# Minibinder substitutions against an Hpt domain-containing protein

Target, an Hpt domain-containing protein from Roseobacteraceae: MTKDIIDPTVFEELCAAMGEDFVRELAATFLDDAENMFAELKGSVKNQDADTYRRAAHSIKSNAQTFGAITLSEQARDIELSGEIDGAAVDVLRATFDQTATALTGLLNG

Starting binder: MSKEERKKLRKLKRKFRREIRELYEKFKDLDDPQFQRKIKIFAAIAKKDPPLRFVEKAYEEFLKVREEIESQ

Computed backbone of the complex, before any changes:
Amino acid sequence: MTKDIIDPTVFEELCAAMGEDFVRELAATFLDDAENMFAELKGSVKNQDADTYRRAAHSIKSNAQTFGAITLSEQARDIELSGEIDGAAVDVLRATFDQTATALTGLLNG
Amino acid sequence: MSKEERKKLRKLKRKFRREIRELYEKFKDLDDPQFQRKIKIFAAIAKKDPPLRFVEKAYEEFLKVREEIESQ
């Protein structure tokens, strides 16, 4: 069960309220910006920079919530609140993001 | 994100939140469920801490929505 990578209720409400064209643009912006967020997050692990680590995770969480990307949002929240820098957690989050990107692209192209 | 971009983001979010409130107060008695849904979504976006480009896109769309409802 690929359960709740994207919550369809949240995503459908977003599209119904704002229109598919705007949601497509917003999603493309999120996916593009996420590359920079992950670069910051990975760099923060290398540099042991707790502030950047927390801030990057917070940004990923916030963007994920907009689209109903539940698993991504929960993992980002755990990173944000953890208090310890954990590179393995960042690798897991990246894998979830890749699944999220695939799901968003599928929803907006189908 | 640069220090300049973070400062610009904070200013834009503050402006966006204020303008959302003003538009809501102006039209809250209008029986327009689609408008109410859009306002809730804009408010949720403005409350979060997304990158500057994300907020800029949302604000641009908000301006279109404002133009549409004010011209009716």

The structures and binding changes reported here are computational predictions, not experimental observations.

## The binder's loop and the start of helix 3

The first variant puts Arg53→Ala and Phe54→Glu into helix 3 of the starting binder, the initial template. Arg53 forms salt bridges with target Asp32 and Asp33, while Phe54 rests against target Leu26, Phe30, Asn63, Thr66 and Phe67. As modeled, the pair appears to impair binding severely. No reliable bound arrangement emerges, plausibly because the salt bridges are removed and a carboxylate faces a largely nonpolar patch.

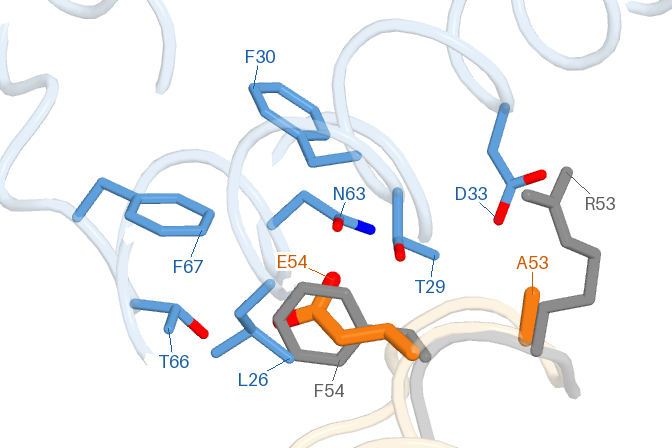
Arg53→Ala and Phe54→Glu, with old side chains gray, new ones orange, and target Leu26, Thr29, Phe30, Asp33, Thr66 and Phe67 blue. Here and below, any dashes link polar atoms that lie close in one sampled model; a bond that most other predictions lack is treated as absent in the text.

Pro50→Val changes a loop residue that only grazes target Asn63. Against the template, this variant is predicted to bind tighter. Val50 settles against Asn63, which binder Phe54 no longer touches. A small branched side chain may fill this spot better than the proline ring. The variant becomes the template.

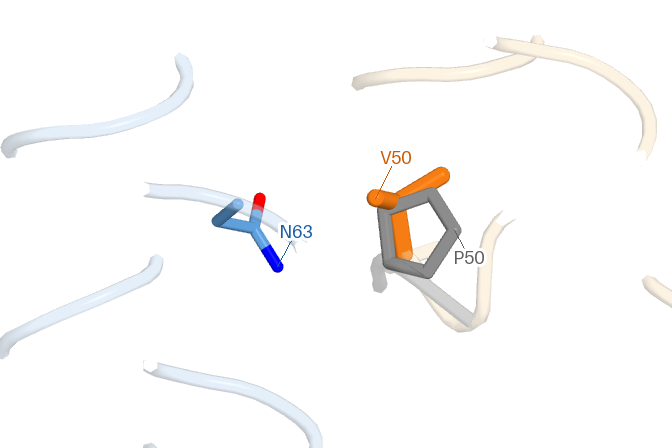
Pro50→Val beside target Asn63.

Lys38→Arg, in helix 2, comes with Phe54→Met. Lys38 lies against target Ala17 and Met18, and Phe54 covers target Leu26, Thr29, Phe30, Thr66 and Phe67. The pair is thought to leave the binder less able to bind. Arg38 adds a hydrogen bond to the Ala17 backbone, but Met54 misses Thr66 here, and that thinner coverage may outweigh the gain.

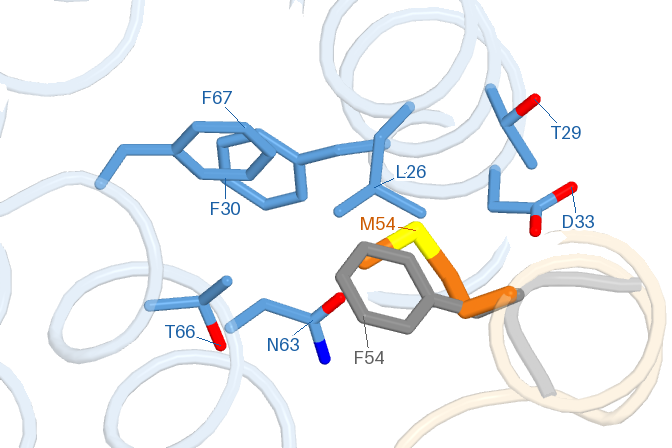
Phe54→Met among target Leu26, Thr29, Phe30, Thr66 and Phe67.

Val50→Ile and Phe54→Met alter the valine on target Asn63 and the ring on the nonpolar patch. Introducing them lowers predicted affinity. Ile50 keeps Asn63, and Met54 also reaches it but again misses target Thr66. That shared loss is a possible cause, although neither variant tests methionine alone.

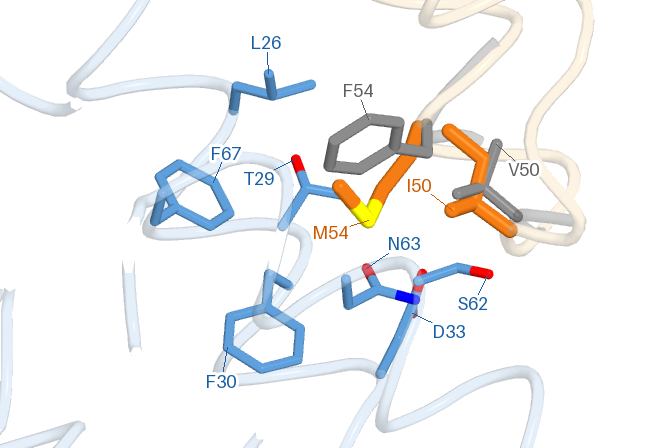
Val50→Ile and Phe54→Met with target Leu26, Phe30, Ser62, Asn63 and Phe67.

Ile45→Phe enlarges a helix 2 residue that scarcely reaches target Leu26, and Arg53→Ile replaces the partner of target Asp32 and Asp33. The prediction is a far poorer binder than the template. Phe45 contacts target Leu14, Phe22, Leu26 and Thr66, and Ile53 meets target Thr29. The added packing apparently cannot repay the lost salt bridges and other contacts, including that of binder Val50 with target Asn63.

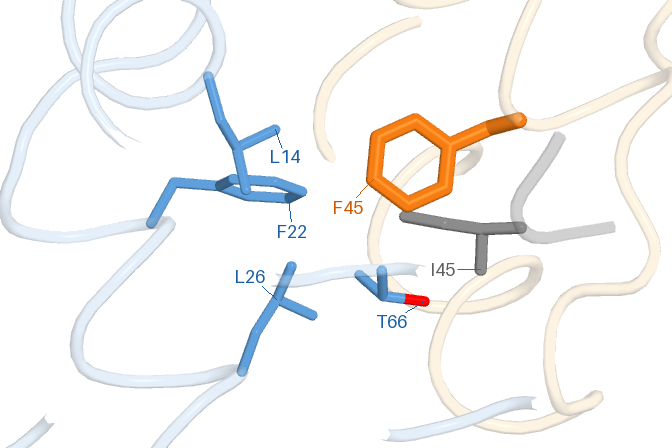
Ile45→Phe among target Leu14, Phe22, Leu26 and Thr66.

Asp49→Ser changes a loop residue lying against target His58, while Phe54→Arg replaces the ring on the nonpolar patch. In their presence, modeled binding appears greatly diminished. The binder cannot be placed with confidence. As with glutamate, burying a charge at position 54 is a likely cost, though the serine may contribute.

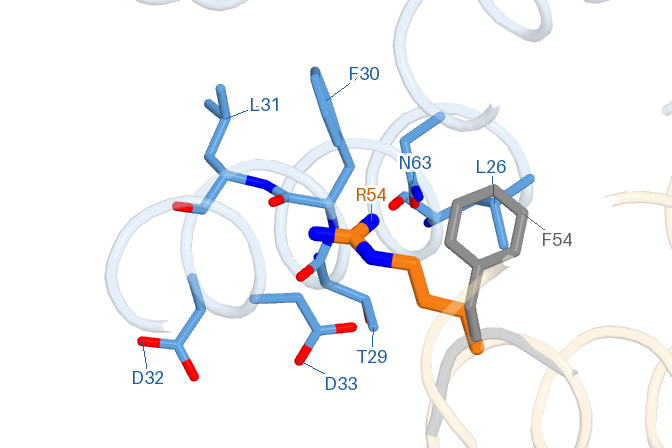
Phe54→Arg, overlaid on the template's pose, with target Leu26, Thr29, Phe30, Asp32, Asp33 and Asn63.

## The binder's helices and the loop near target Asp33

Lys38→Arg returns with Lys57→Arg. Lys38 touches target Ala17 and Met18, while Lys57, in helix 3, skims target Phe22, Glu25, Leu26 and Thr29. The modeled pair appears to enhance binding. Arg38 hydrogen bonds to the Ala17 backbone and Arg57 lies against Leu26, suggesting that arginine's reach helps at one or both sites while preserving the charge. Both join the template.

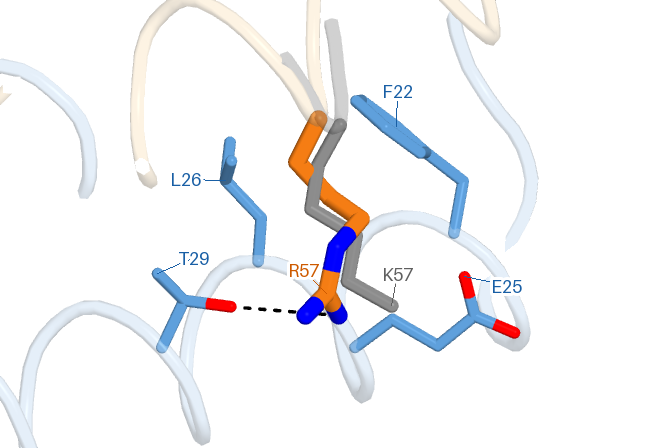
Lys57→Arg near target Phe22, Glu25, Leu26 and Thr29.

Lys8→Glu reverses a helix 1 charge with no steady target contact, and Pro51→Thr replaces a loop residue resting on target Asp33 and Met37. Compared with the template, the variant is predicted to bind much more weakly. Thr51 hydrogen bonds to Asp33 but leaves Met37, and binder Lys48 leaves target Ser62. These small shifts do not clearly explain so large a drop.

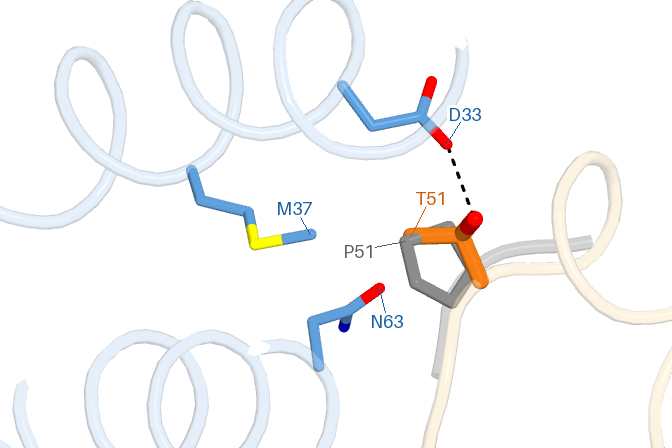
Pro51→Thr with target Asp33, Met37 and Asn63.

The next variant combines Ala43→Ser, Pro51→Thr and Phe54→Met. Ala43 has no steady target partner, Pro51 touches target Asp33 and Met37, and Phe54 covers the nonpolar patch. The trio is expected to leave the binder better able to bind. Thr51 keeps both neighbors, hydrogen bonds to Asp33 and makes a backbone hydrogen bond with target Asn63. Met54 retains all the ring's partners, including target Thr66, and binder Lys48 moves from target Ser62 to Gln65.

Thr51 and Met54 each appeared in poorer variants, so they may fit best together, although Ser43 could also matter. All three enter the template.

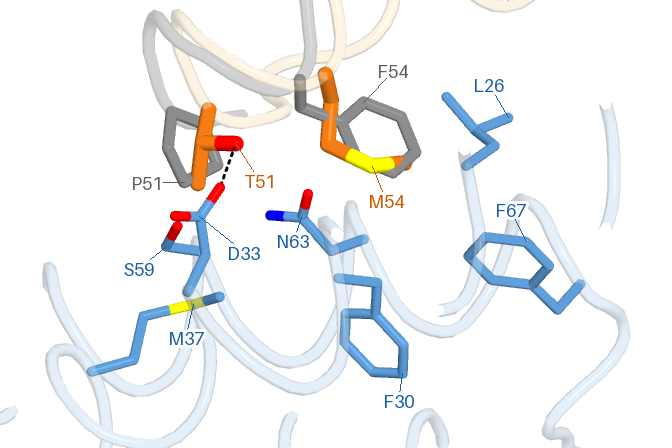
Pro51→Thr and Phe54→Met with target Leu26, Phe30, Asp33, Met37, Asn63 and Phe67.

## Around target Gln65, Asp32 and Asp33

Lys48→Phe replaces the loop lysine lying along target Gln65. Introducing it decreases predicted affinity. Phe48 touches both Gln65 and target Thr66, so extra contact is not enough. This polar surface probably suits a flexible, water-compatible side chain better than an aromatic ring.

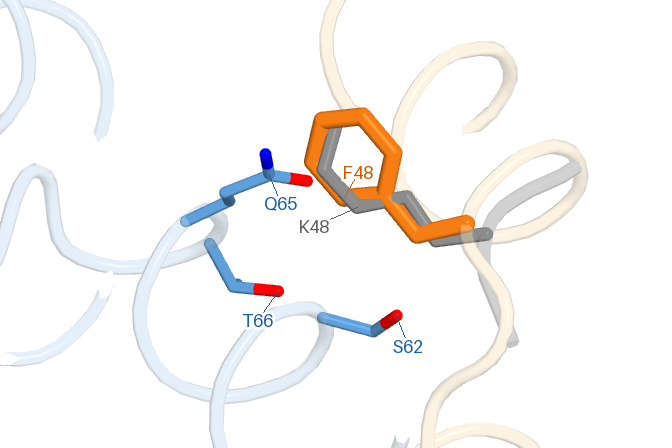
Lys48→Phe beside target Ser62, Gln65 and Thr66.

Arg37→Lys, Arg53→Glu and Arg57→Ala come together. Arg37 touches target Ala17, Arg53 pairs with target Asp32 and Asp33, and Arg57 now only brushes the surface around target Leu26. The result is likely a far poorer binder, according to the model. Glu53 puts a negative charge beside Asp33, Lys37 and Ala57 make only glancing contact, and binder Thr51 loses its bond with target Asn63. Repulsion replacing attraction is the simplest reading.

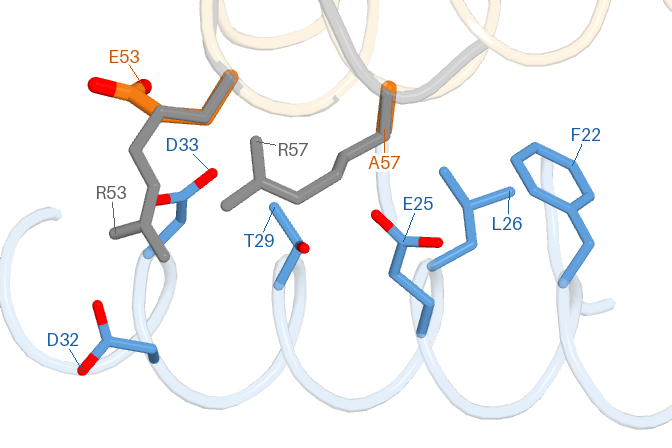
Arg53→Glu and Arg57→Ala with target Phe22, Glu25, Leu26, Thr29, Asp32 and Asp33.

Ile45→Gln changes a residue just within reach of target Leu26 and Thr66, and Arg53→Pro replaces the arginine on the target's aspartate pair. With both present, predicted binding is sharply diminished. Gln45 hydrogen bonds to Thr66, but the salt bridges vanish and binder Met54 loses Thr66. Proline, which lacks a backbone NH, may also reshape the start of helix 3.

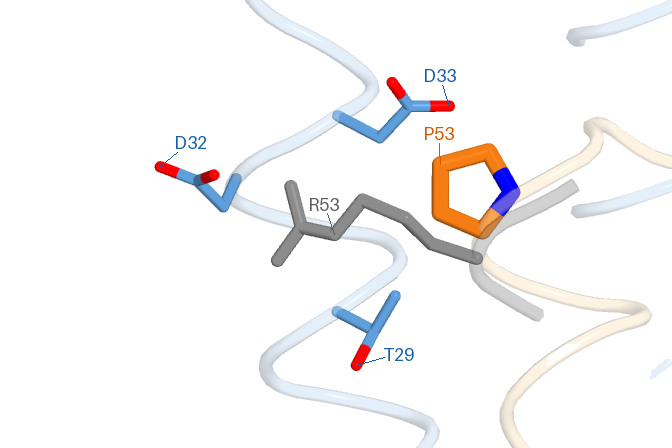
Arg53→Pro near target Thr29, Asp32 and Asp33.

Ala44→Lys adds a charge at a helix 2 position without a steady target contact. As modeled, it appears to leave binding essentially unaffected. Lys44 finds no lasting partner either, presumably remaining in solvent, and the template keeps alanine.

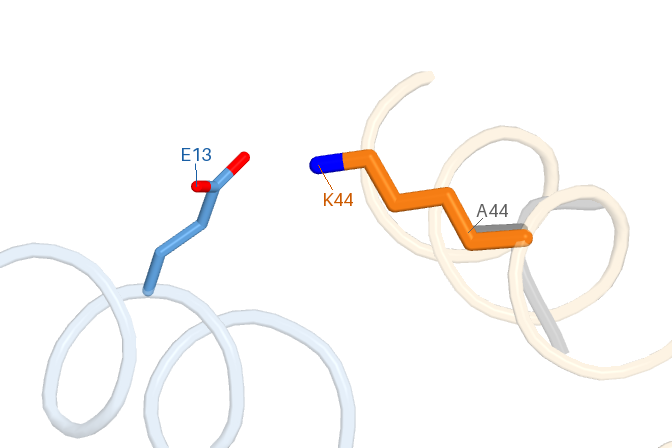
Ala44→Lys with target Glu13.

Lys48→Phe, Arg53→Tyr and Glu61→Asn alter residues that meet target Gln65, the aspartate pair and Phe22, respectively. Set against the template, the variant is computed to bind far more weakly. No dependable complex is obtained, so new contacts cannot be assigned. Losing the charge at position 53 plausibly adds to the cost already seen for Phe48.

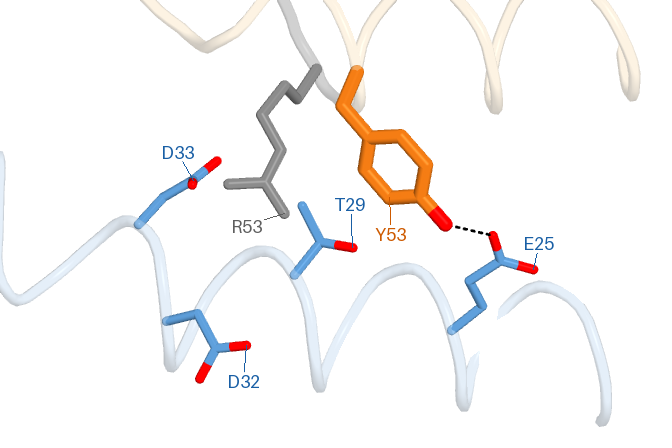
Arg53→Tyr with target Glu25, Thr29, Asp32 and Asp33.

## Binder helix 2 and the surface around target Ala17

Gln34→Val replaces a side chain that hydrogen bonds to the backbone of target Ala16 and Ala17, while Lys48→Glu reverses the charge beside target Gln65. The variant is thought to be less able to bind. Val34 has no steady contact, Glu48 hardly reaches target Ser62 and Gln65, and binder Thr51 loses its bond with target Asn63. Loosening at either site could be responsible.

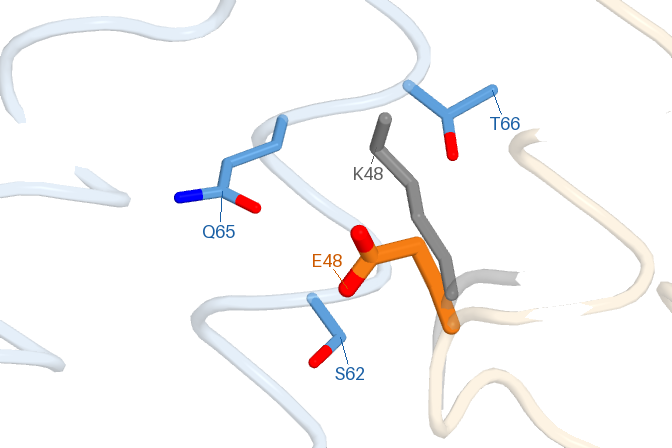
Lys48→Glu near target Ser62, Gln65 and Thr66.

Gln34→Leu replaces the same hydrogen-bonding glutamine, alongside Phe42→Leu at a residue resting on target Met18. Introducing the two leucines increases predicted affinity. Leu34 lies against target Ala17 and Leu42 keeps Met18, while target Glu13 gains a salt bridge with binder Arg37 and contact with binder Ile41. Helix 2 may seat more snugly, though neither leucine can be credited alone. Both pass into the template.

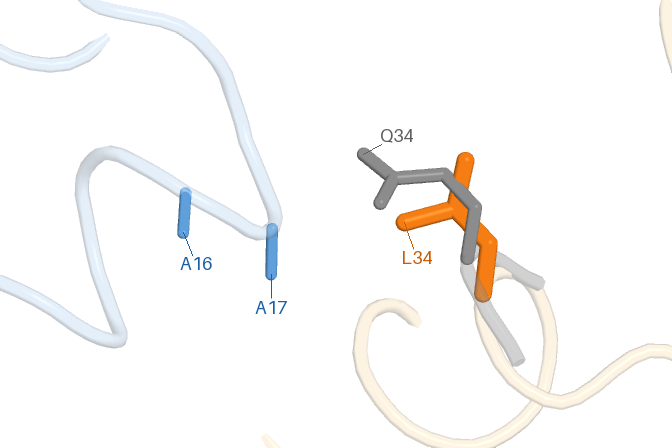
Gln34→Leu beside target Ala16 and Ala17.

## The target helix from His58 to Thr66

Asp49→Asn, Met54→Tyr and Glu60→Met are combined. Asp49 hydrogen bonds to target His58, Met54 spans the nonpolar patch, and Glu60 sits near the like-charged target Glu25. This is expected to be a much poorer binder than the template. Asn49 bonds to target Ser59 instead, and Tyr54 bonds to target Asn63 but gives up Thr66 and Phe67. Met60 has no steady contact. Relieving the repulsion seemingly cannot offset these losses.

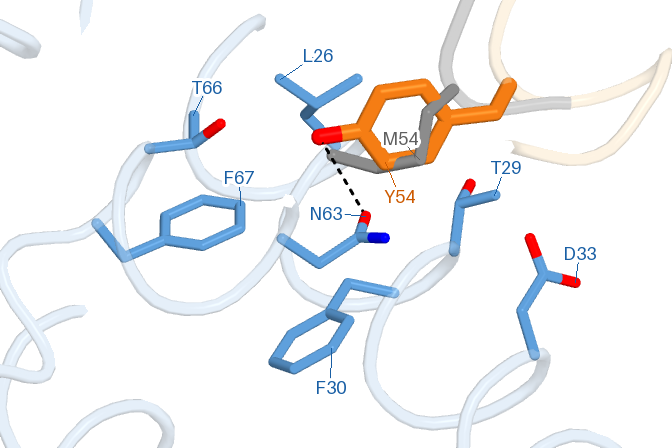
Met54→Tyr among target Leu26, Thr29, Phe30, Asn63, Thr66 and Phe67.

Arg37→Leu replaces the salt-bridge partner of target Glu13, and Val50→Tyr enlarges the residue tucked against target Ser62 and Asn63. In their presence, computed binding appears greatly diminished. Leu37 touches target Ala17, and Tyr50 adds a hydrogen bond to target Thr66, which binder Ile45 no longer contacts. The lost salt bridge, crowding by the tyrosine, or both may account for the result.

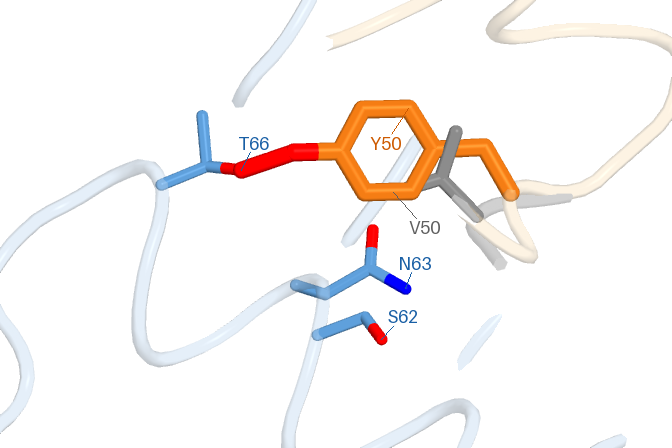
Val50→Tyr with target Ser62, Asn63 and Thr66.

## The whole interface

The best design carries Gln34→Leu, Lys38→Arg, Phe42→Leu, Ala43→Ser, Pro50→Val, Pro51→Thr, Phe54→Met and Lys57→Arg. It is predicted to bind far better than the starting binder, with a confidently modeled interface.

Final binder: MSKEERKKLRKLKRKFRREIRELYEKFKDLDDPLFQRRIKILSAIAKKDVTLRMVERAYEEFLKVREEIESQ

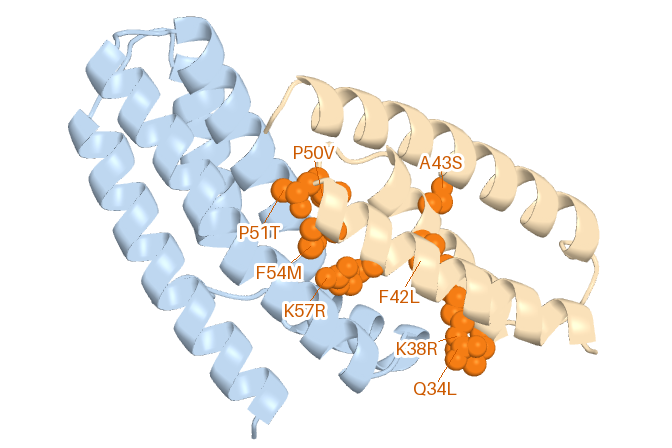
The final complex, with the target pale blue, the binder pale orange and side chains that differ from the start as orange spheres.

The predictions favor arginine at binder position 53, facing target Asp32 and Asp33. Every variant replacing it fares far worse, although each also changes something else. Position 54 calls for a nonpolar side chain spanning target Leu26, Thr29, Phe30, Thr66 and Phe67. Phenylalanine serves, as does methionine in settings where it reaches Thr66, while variants with a charge or tyrosine there do badly.

In the binder's loop, the favored set is lysine at 48 by target Gln65, aspartate at 49 on target His58, compact valine at 50 on target Asn63 and, alongside Met54 and Ser43, threonine at 51 bonding to target Asp33. Aromatic rings at 48 and 50 look best avoided.

Along helix 2, the predictions favor aliphatic side chains at 34, 41 and 42 over target Leu14, Ala17 and Met18, with Arg37 reaching target Glu13 and Arg38 the Ala17 backbone. On helix 3, Arg57 ends up paired with target Glu25. Throughout, they disfavor gaining new contacts at the price of existing salt bridges.